# Side-chain replacements in a minibinder for a PrcB C-terminal domain protein

The starting design is an 80-residue minibinder with two helices and three strands. It sits against a PrcB C-terminal domain-containing protein from Rubrobacteraceae, possibly just one domain of it. All structures and outcomes here come from computation, not experiment.

Target: MVRARPILLLFLLSACSATGPSGPSEGGPPDAPEPRELGVEKISSGAPGQGPQRPRVVLAPSAEALSGELGAKIPGSGRGTYLVAYSGEKPTGGYSVNVTGARVEGDRVTVRFSLKGPPSDAIVTQALTYPYALAMLRDLELRGKEFTFVSGDGGKLDWPVRRVEG

Starting design: DLLEYFLRFIRRLLPYFNKEILRWARRVYKAMFKKGKKKVIAIVDVKNKSGEYETLKIDFYLDYIGDKPTVTAIVEEINQ

Backbone model:
Amino acid sequence: MVRARPILLLFLLSACSATGPSGPSEGGPPDAPEPRELGVEKISSGAPGQGPQRPRVVLAPSAEALSGELGAKIPGSGRGTYLVAYSGEKPTGGYSVNVTGARVEGDRVTVRFSLKGPPSDAIVTQALTYPYALAMLRDLELRGKEFTFVSGDGGKLDWPVRRVEG
Amino acid sequence: DLLEYFLRFIRRLLPYFNKEILRWARRVYKAMFKKGKKKVIAIVDVKNKSGEYETLKIDFYLDYIGDKPTVTAIVEEINQ
Repeated sequence: MVRARPILLLFLLSACSATGPSGPSEGGPPDAPEPRELGVEKISSGAPGQGPQRPRVVLAPSAEALSGELGAKIPGSGRGTYLVAYSGEKPTGGYSVNVTGARVEGDRVTVRFSLKGPPSDAIVTQALTYPYALAMLRDLELRGKEFTFVSGDGGKLDWPVRRVEG
Repeated sequence: DLLEYFLRFIRRLLPYFNKEILRWARRVYKAMFKKGKKKVIAIVDVKNKSGEYETLKIDFYLDYIGDKPTVTAIVEEINQ
């Protein structure tokens, strides 16, 4: 006998399983702009059966500009920098990429990603997947900024960047 | 039979059902009913009704009432 109990629960995993650098750099000269955390609006994410084979990030000044670049309508109307991150081809289901935060210091922007794979004992779809995350960095002007991408453990990600001009 | 009943249960649980999901479901069935696992963690990537992709984590529990198997599924959407 089989009983179905569909319970759909949205997980907001806010547990800090990995920390970036635990402290700021030593104090520098007093004229450096102070770092500021950016609001991150998560728009969409998933692991479809098609997508970019290699990791990459696309940055755009608006939802319209990103829509034009991707050839698909991107929801969103807020002011900021729009970002889609692709973690590349994965051998199975159960992999994900998520934007967990971003900060700006002068002209330097650091975007933090969480990259997760399936638990070792999970039964996953045996098909190639292409995880992505779409987000907006609130009130960030794209022009003139240099982007650095880091994983949850603080490791730098050398993912190619495509910048869409508005 | 029991496999066919389990596959119909999966069909009701997911927004669609294709060959990859069928193979995945047969592996879950094998783990529970052939290998005797009382709990199986399974993850499937699907496209919902609005055309958006989502990842579902499904915890399957196998219990018996007498000699009759009972399968319970707890479904969670994994988003960030």

The binder's second helix and first strand meet a target loop around I123. Binder W24, R27, V28 and V40 pack against that isoleucine, while I41 and I43 hydrogen-bond to it backbone to backbone. The first helix and third strand reach the target's N-terminal stretch.

Each round is compared with the working design, the best one so far.

## Round 1

Are Y53W and N79E together predicted to raise binding?

Result: No, they lower it. Binder Y53 rests on target P48, and binder N79 grazes target S45. The variant cannot be placed reliably, so neither the larger ring nor the new charge can be singled out.

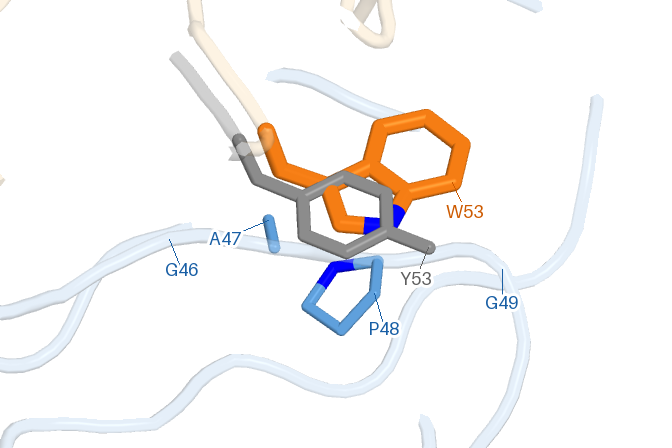
Y53W near target G46, A47 and P48, with the old side chain gray, the new one orange and target residues blue. Each close-up shows one of several predicted models, with close polar atoms joined by dashes; only those that persist from model to model count as bonds in the text.

## Round 2

Do Y53V and Q80R strengthen predicted binding?

Result: No, it gets weaker. Valine removes the ring lying on target P48, and arginine replaces a glutamine that hydrogen-bonds to target S45 and N98. Either could matter, but the new pose is uncertain.

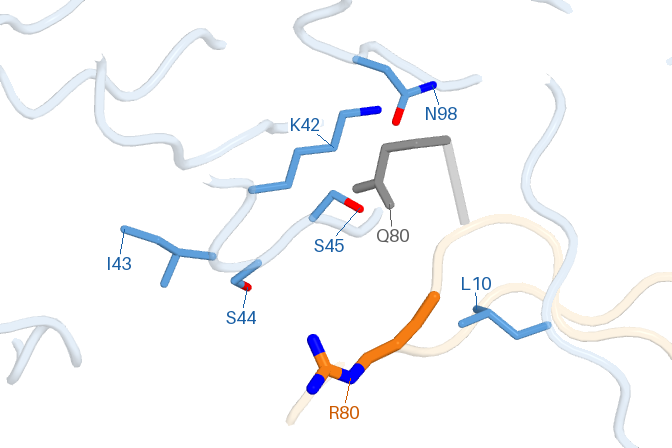
Q80R, overlaid on the earlier pose, near target K42, S45 and N98.

## Round 3

Is the V40E, D45R, N79R variant predicted to strengthen or weaken binding?

Result: To weaken it greatly. Binder V40 packs on target I123, while binder D45 and N79 only skim the target. Charge beside that greasy isoleucine may be costly, though no dependable pose emerges to show it.

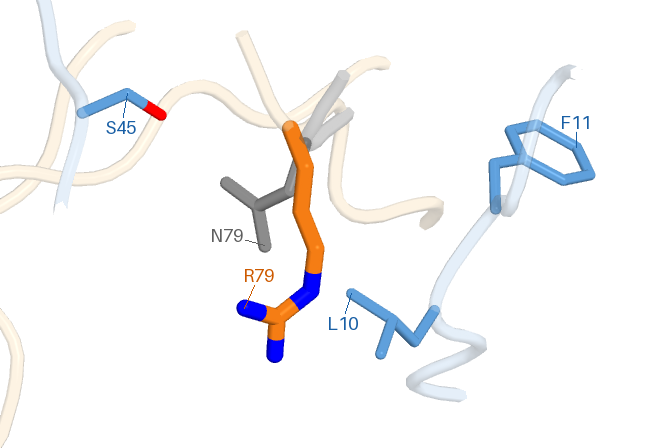
N79R, overlaid on the earlier pose, near target L10, F11 and S45.

## Round 4

Do I43M, D45V and V75Y raise predicted binding?

Result: They lower it. Binder I43 packs on target A122 and bonds to the I123 backbone; the other two make glancing contacts. Flexible methionine may brace the strand less well, but the variant's placement is unresolved.

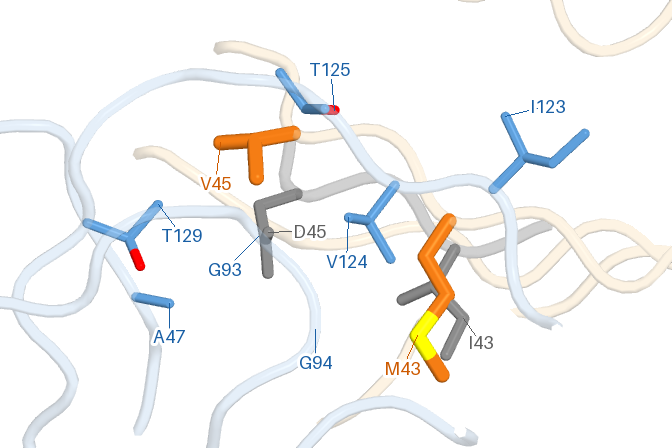
I43M and D45V near target G94, I123, V124 and T125.

## Round 5

Are Y5W, F9Q and E76P expected to strengthen binding?

Result: No, it weakens. Binder Y5 packs on target M1 and V2, binder F9 on target A4, and binder E76 on target F11. Glutamine removes a ring and proline can disrupt a strand, but without a trustworthy pose these remain guesses.

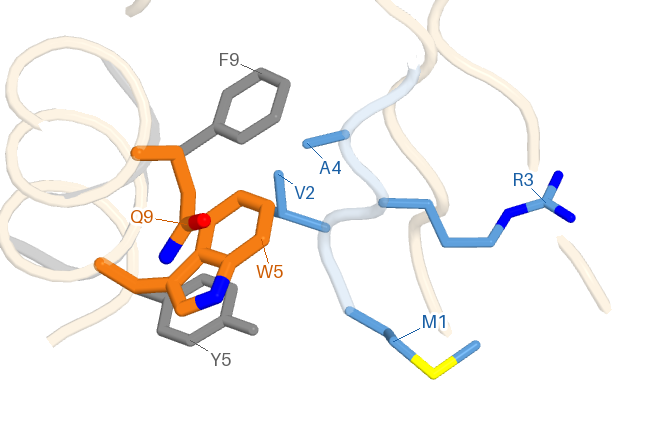
Y5W and F9Q, overlaid on the earlier pose, near target M1, V2 and A4.

## Round 6

Is A42I predicted to strengthen or weaken binding?

Result: To weaken it sharply. Binder A42 just brushes target I123, and the variant has no reliable pose. This single replacement suggests there is little room for a bulky side chain here.

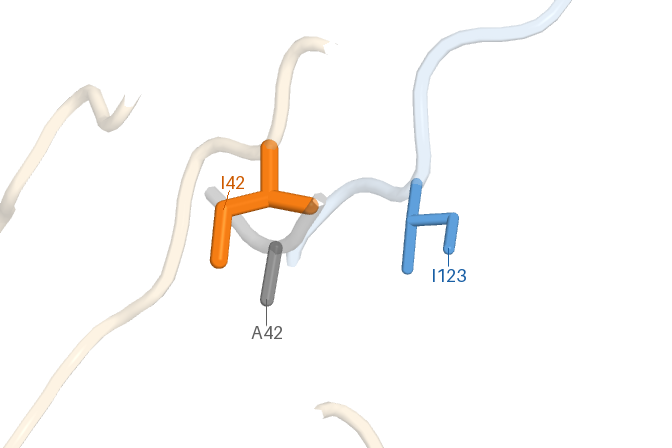
A42I beside target I123.

## Round 7

Does I41T raise predicted binding?

Result: It does, by a large margin. Threonine keeps the backbone bond to target I123 but gives up packing on A122. New packing appears elsewhere: binder E20 on target A127, binder A42 on target I123, and binder I43 on target P118.

Smaller and polar, yet still branched near the backbone as strands prefer, threonine may let the loop settle closer. I41T enters the working design.

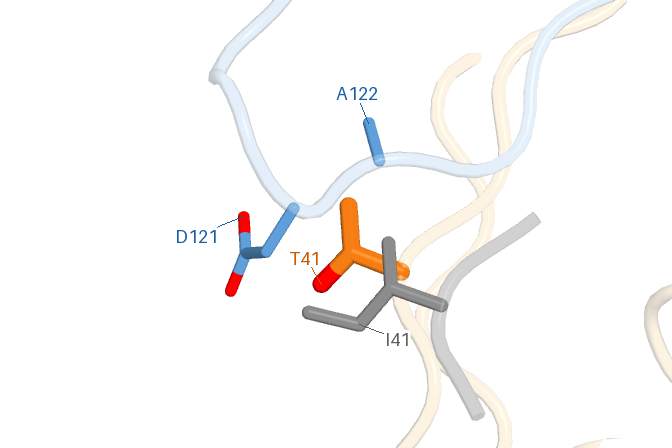
I41T near target D121 and A122.

## Round 8

Does V44A strengthen modelled binding?

Result: No, it gets much weaker. Both side chains only graze target T125. Binder I43 and D45 gain hydrogen bonds to T125, but binder R27 stops packing on target Q126, and binder Y53 on target G46 and Y132. Valine may support the strand that positions these neighbours.

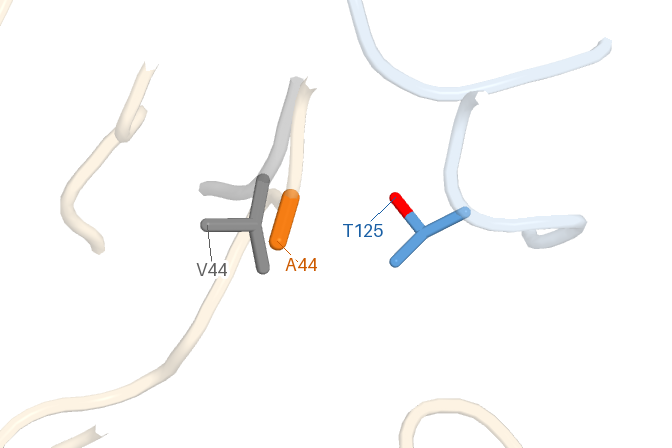
V44A beside target T125.

## Round 9

Is the Y5E, V44A, I65E variant predicted to strengthen or weaken binding?

Result: To weaken it greatly. Binder position 5 goes from packing on target M1 and V2 to skimming them, and position 65 loses a faint contact with target R5. Binder E20 and Y53 lose packing too. V44A alone is already costly, so the glutamates cannot be judged.

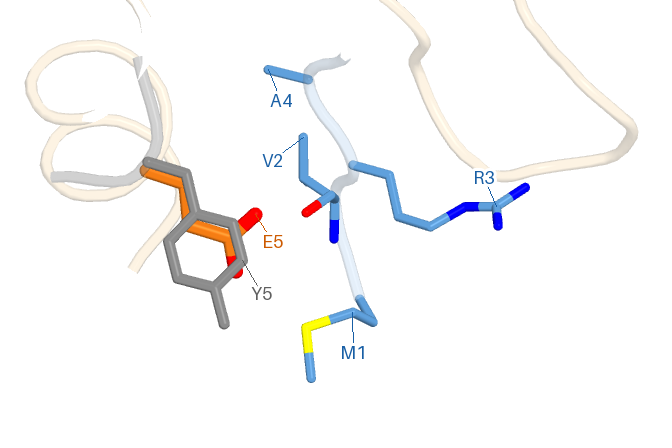
Y5E near target M1, V2, R3 and A4.

## Round 10

Are S50K and Y53D predicted to raise binding?

Result: They are. Binder Y53 packs on target G46, P48 and Y132. Aspartate keeps only the Y132 contact but adds a hydrogen bond there, as suits a carboxylate beside a tyrosine hydroxyl. Binder position 50 has no steady contact before or after.

The bond may outweigh the losses, which include binder I43 on target P118 and binder N79's bond to target S45, but the replacements are not tested separately. Both join the working design.

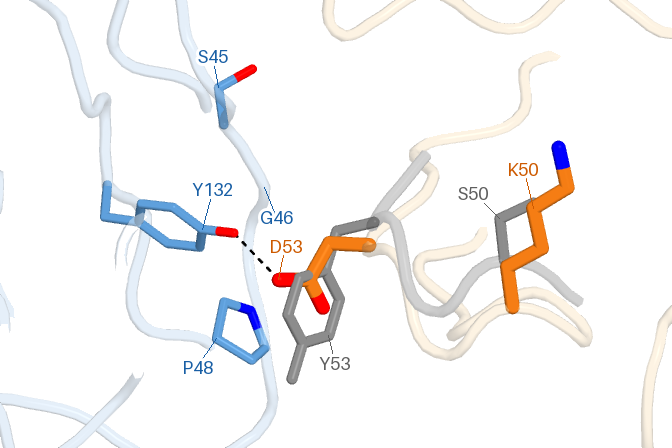
Y53D and S50K, with target G46, P48 and Y132.

## Round 11

Do R27W and I43Y strengthen predicted binding?

Result: No, it falls steeply. Binder R27 packs on target I123 and Q126 and hydrogen-bonds to the V124 backbone, while binder I43 fits against target G94 and A122. Two large rings may crowd the loop, although the pose is too uncertain to tell.

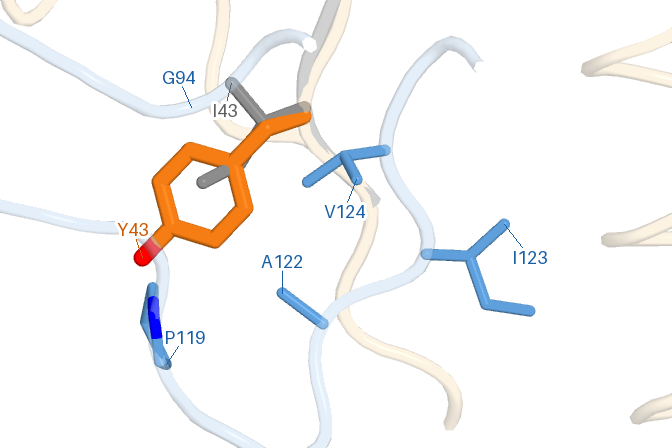
I43Y, overlaid on the earlier pose, near target G94, A122 and I123.

## Round 12

Is the A31D, I43L, Q80R variant predicted to strengthen or weaken binding?

Result: To weaken it considerably. The binder shifts. Its L43 keeps the backbone bond but trades target A122 for V124, and position 80 still only brushes target K42 and S45. Binder D31 presses on target I123, where alanine merely grazed it; charge against that hydrophobic residue is one possible cause.

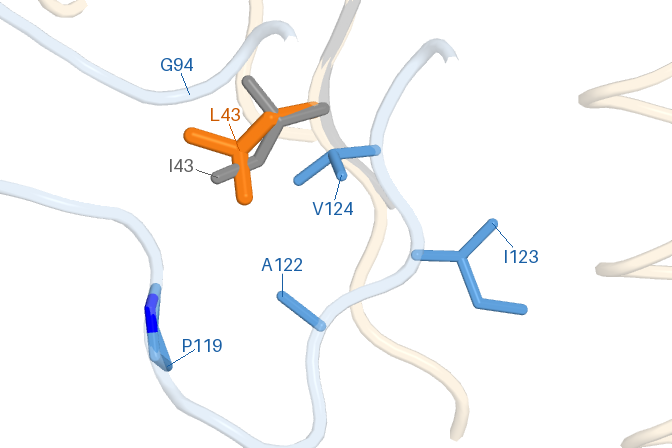
I43L near target G94, A122, I123 and V124.

## Round 13

Do A42R, I43F and V44L raise predicted binding?

Result: They lower it greatly. Three consecutive binder residues facing target A122 to T125 all grow, and no credible pose remains. Crowding would agree with A42I, but the effects cannot be separated.

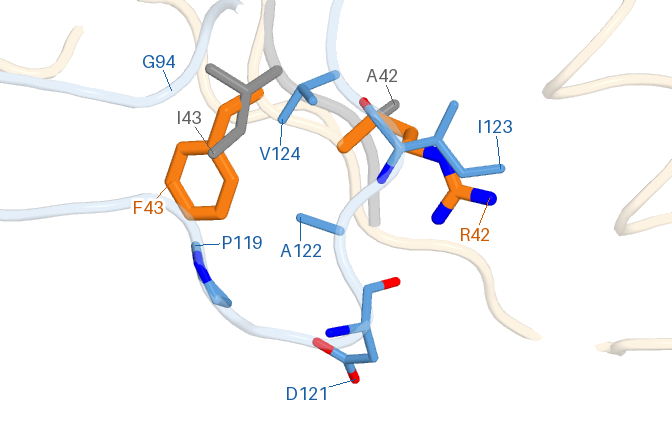
I43F and A42R, overlaid on the earlier pose, near target A122, I123 and V124.

## Round 14

With K50 and D53 in the binder, does V44A strengthen predicted binding?

Result: No, it gets weaker. Alanine loses the light touch on target T125. Binder I43 gains packing on target P118 and binder D45 bonds to the target's G94 backbone, so the contacts alone do not explain the decline.

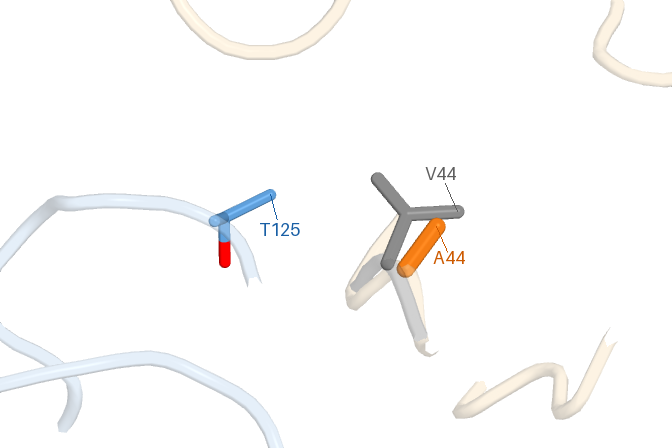
V44A near target T125.

## Round 15

Is T41N predicted to strengthen or weaken binding?

Result: To weaken it. The backbone bond to target I123 survives, but the pose shifts and binder A42 no longer packs on I123. Polarity alone seems insufficient; threonine's compact, branched shape probably matters.

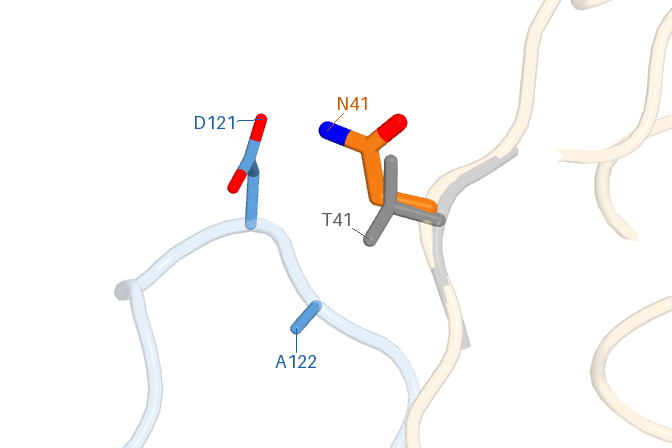
T41N near target D121 and A122.

## Round 16

Are R11K, L22E and I65E expected to raise binding?

Result: They are. None of these binder positions holds a steady target contact before or after, though the pose shifts. Swapping two greasy side chains for charged ones may act indirectly, but the contacts offer no explanation. All three pass into the working design.

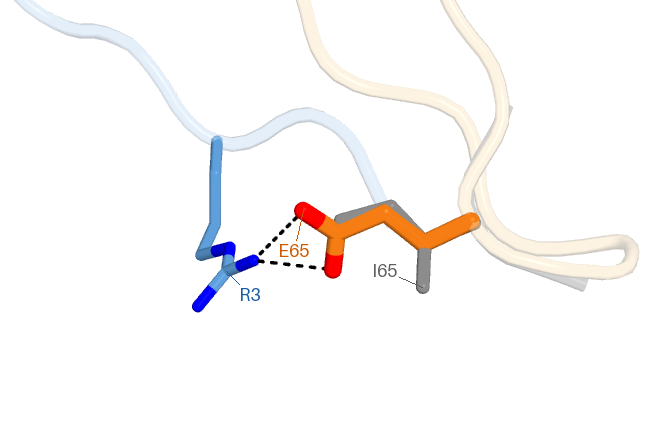
I65E near target R3, with the old binder overlaid on the new pose.

## Round 17

Does T70V strengthen predicted binding?

Result: No, it stays about the same. The two side chains are similar in shape, and neither contacts the target consistently. The working design keeps threonine.

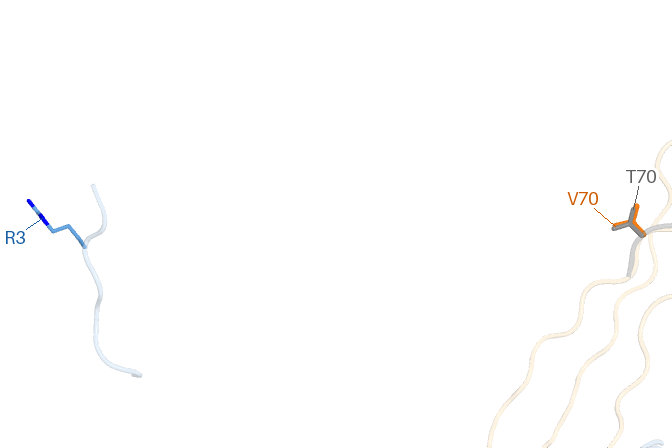
T70V near target R3.

## Round 18

Is V44A now predicted to strengthen or weaken binding?

Result: To weaken it sharply. Both side chains graze target T125, and binder D45 gains a bond to the target's G94 backbone. Contacts again fail to explain the loss, which suggests that valine supports the binder's own structure.

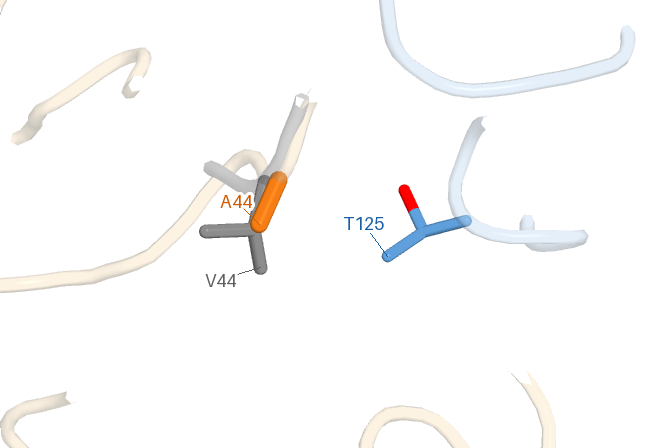
V44A next to target T125.

## The final design

The best design overall comes from round 16 and carries R11K, L22E, I41T, S50K, Y53D and I65E. Its predicted binding is far stronger than the starting design's, and its interface is modelled with confidence.

Final design: DLLEYFLRFIKRLLPYFNKEIERWARRVYKAMFKKGKKKVTAIVDVKNKKGEDETLKIDFYLDYEGDKPTVTAIVEEINQ

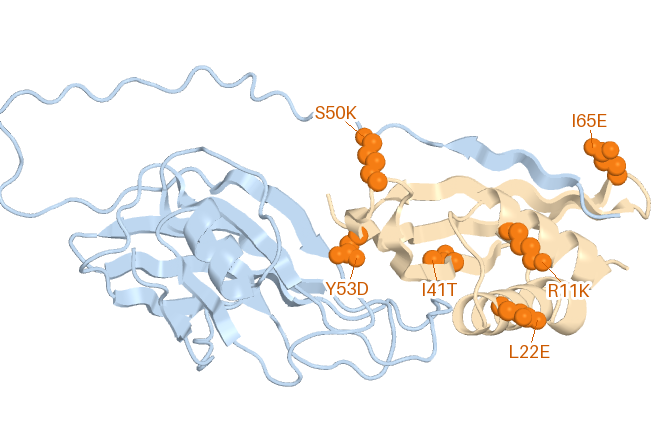
The final complex, with the target pale blue, the binder pale orange and side chains that differ from the start as orange spheres.

## What this target wants

The predictions favor a close fit around target I123. Binder W24, V28, V40 and A42 supply nonpolar packing, and R27 adds a hydrogen bond to the target's V124 backbone. Binder T41 and I43 pair with the I123 backbone, while E20 packs on target T125 and A127.

Along the binder's first strand, they favor threonine at 41 over isoleucine or asparagine, small alanine at 42, and valine at 44 despite its scant contact. Isoleucine at 43 is the safer choice, though its alternatives are tested only in combinations.

Farther out, binder D53 hydrogen-bonds to target Y132, a feature favored in company with K50. Binder F9 packs on target A4, and binder V71 and V75 pair with the backbone of target R3 and I7.

The predictions argue against bulk at binder position 42, alanine at 44 and, more tentatively, large rings or new charges against target I123. Extra hydrogen bonds alone do not ensure stronger predicted binding.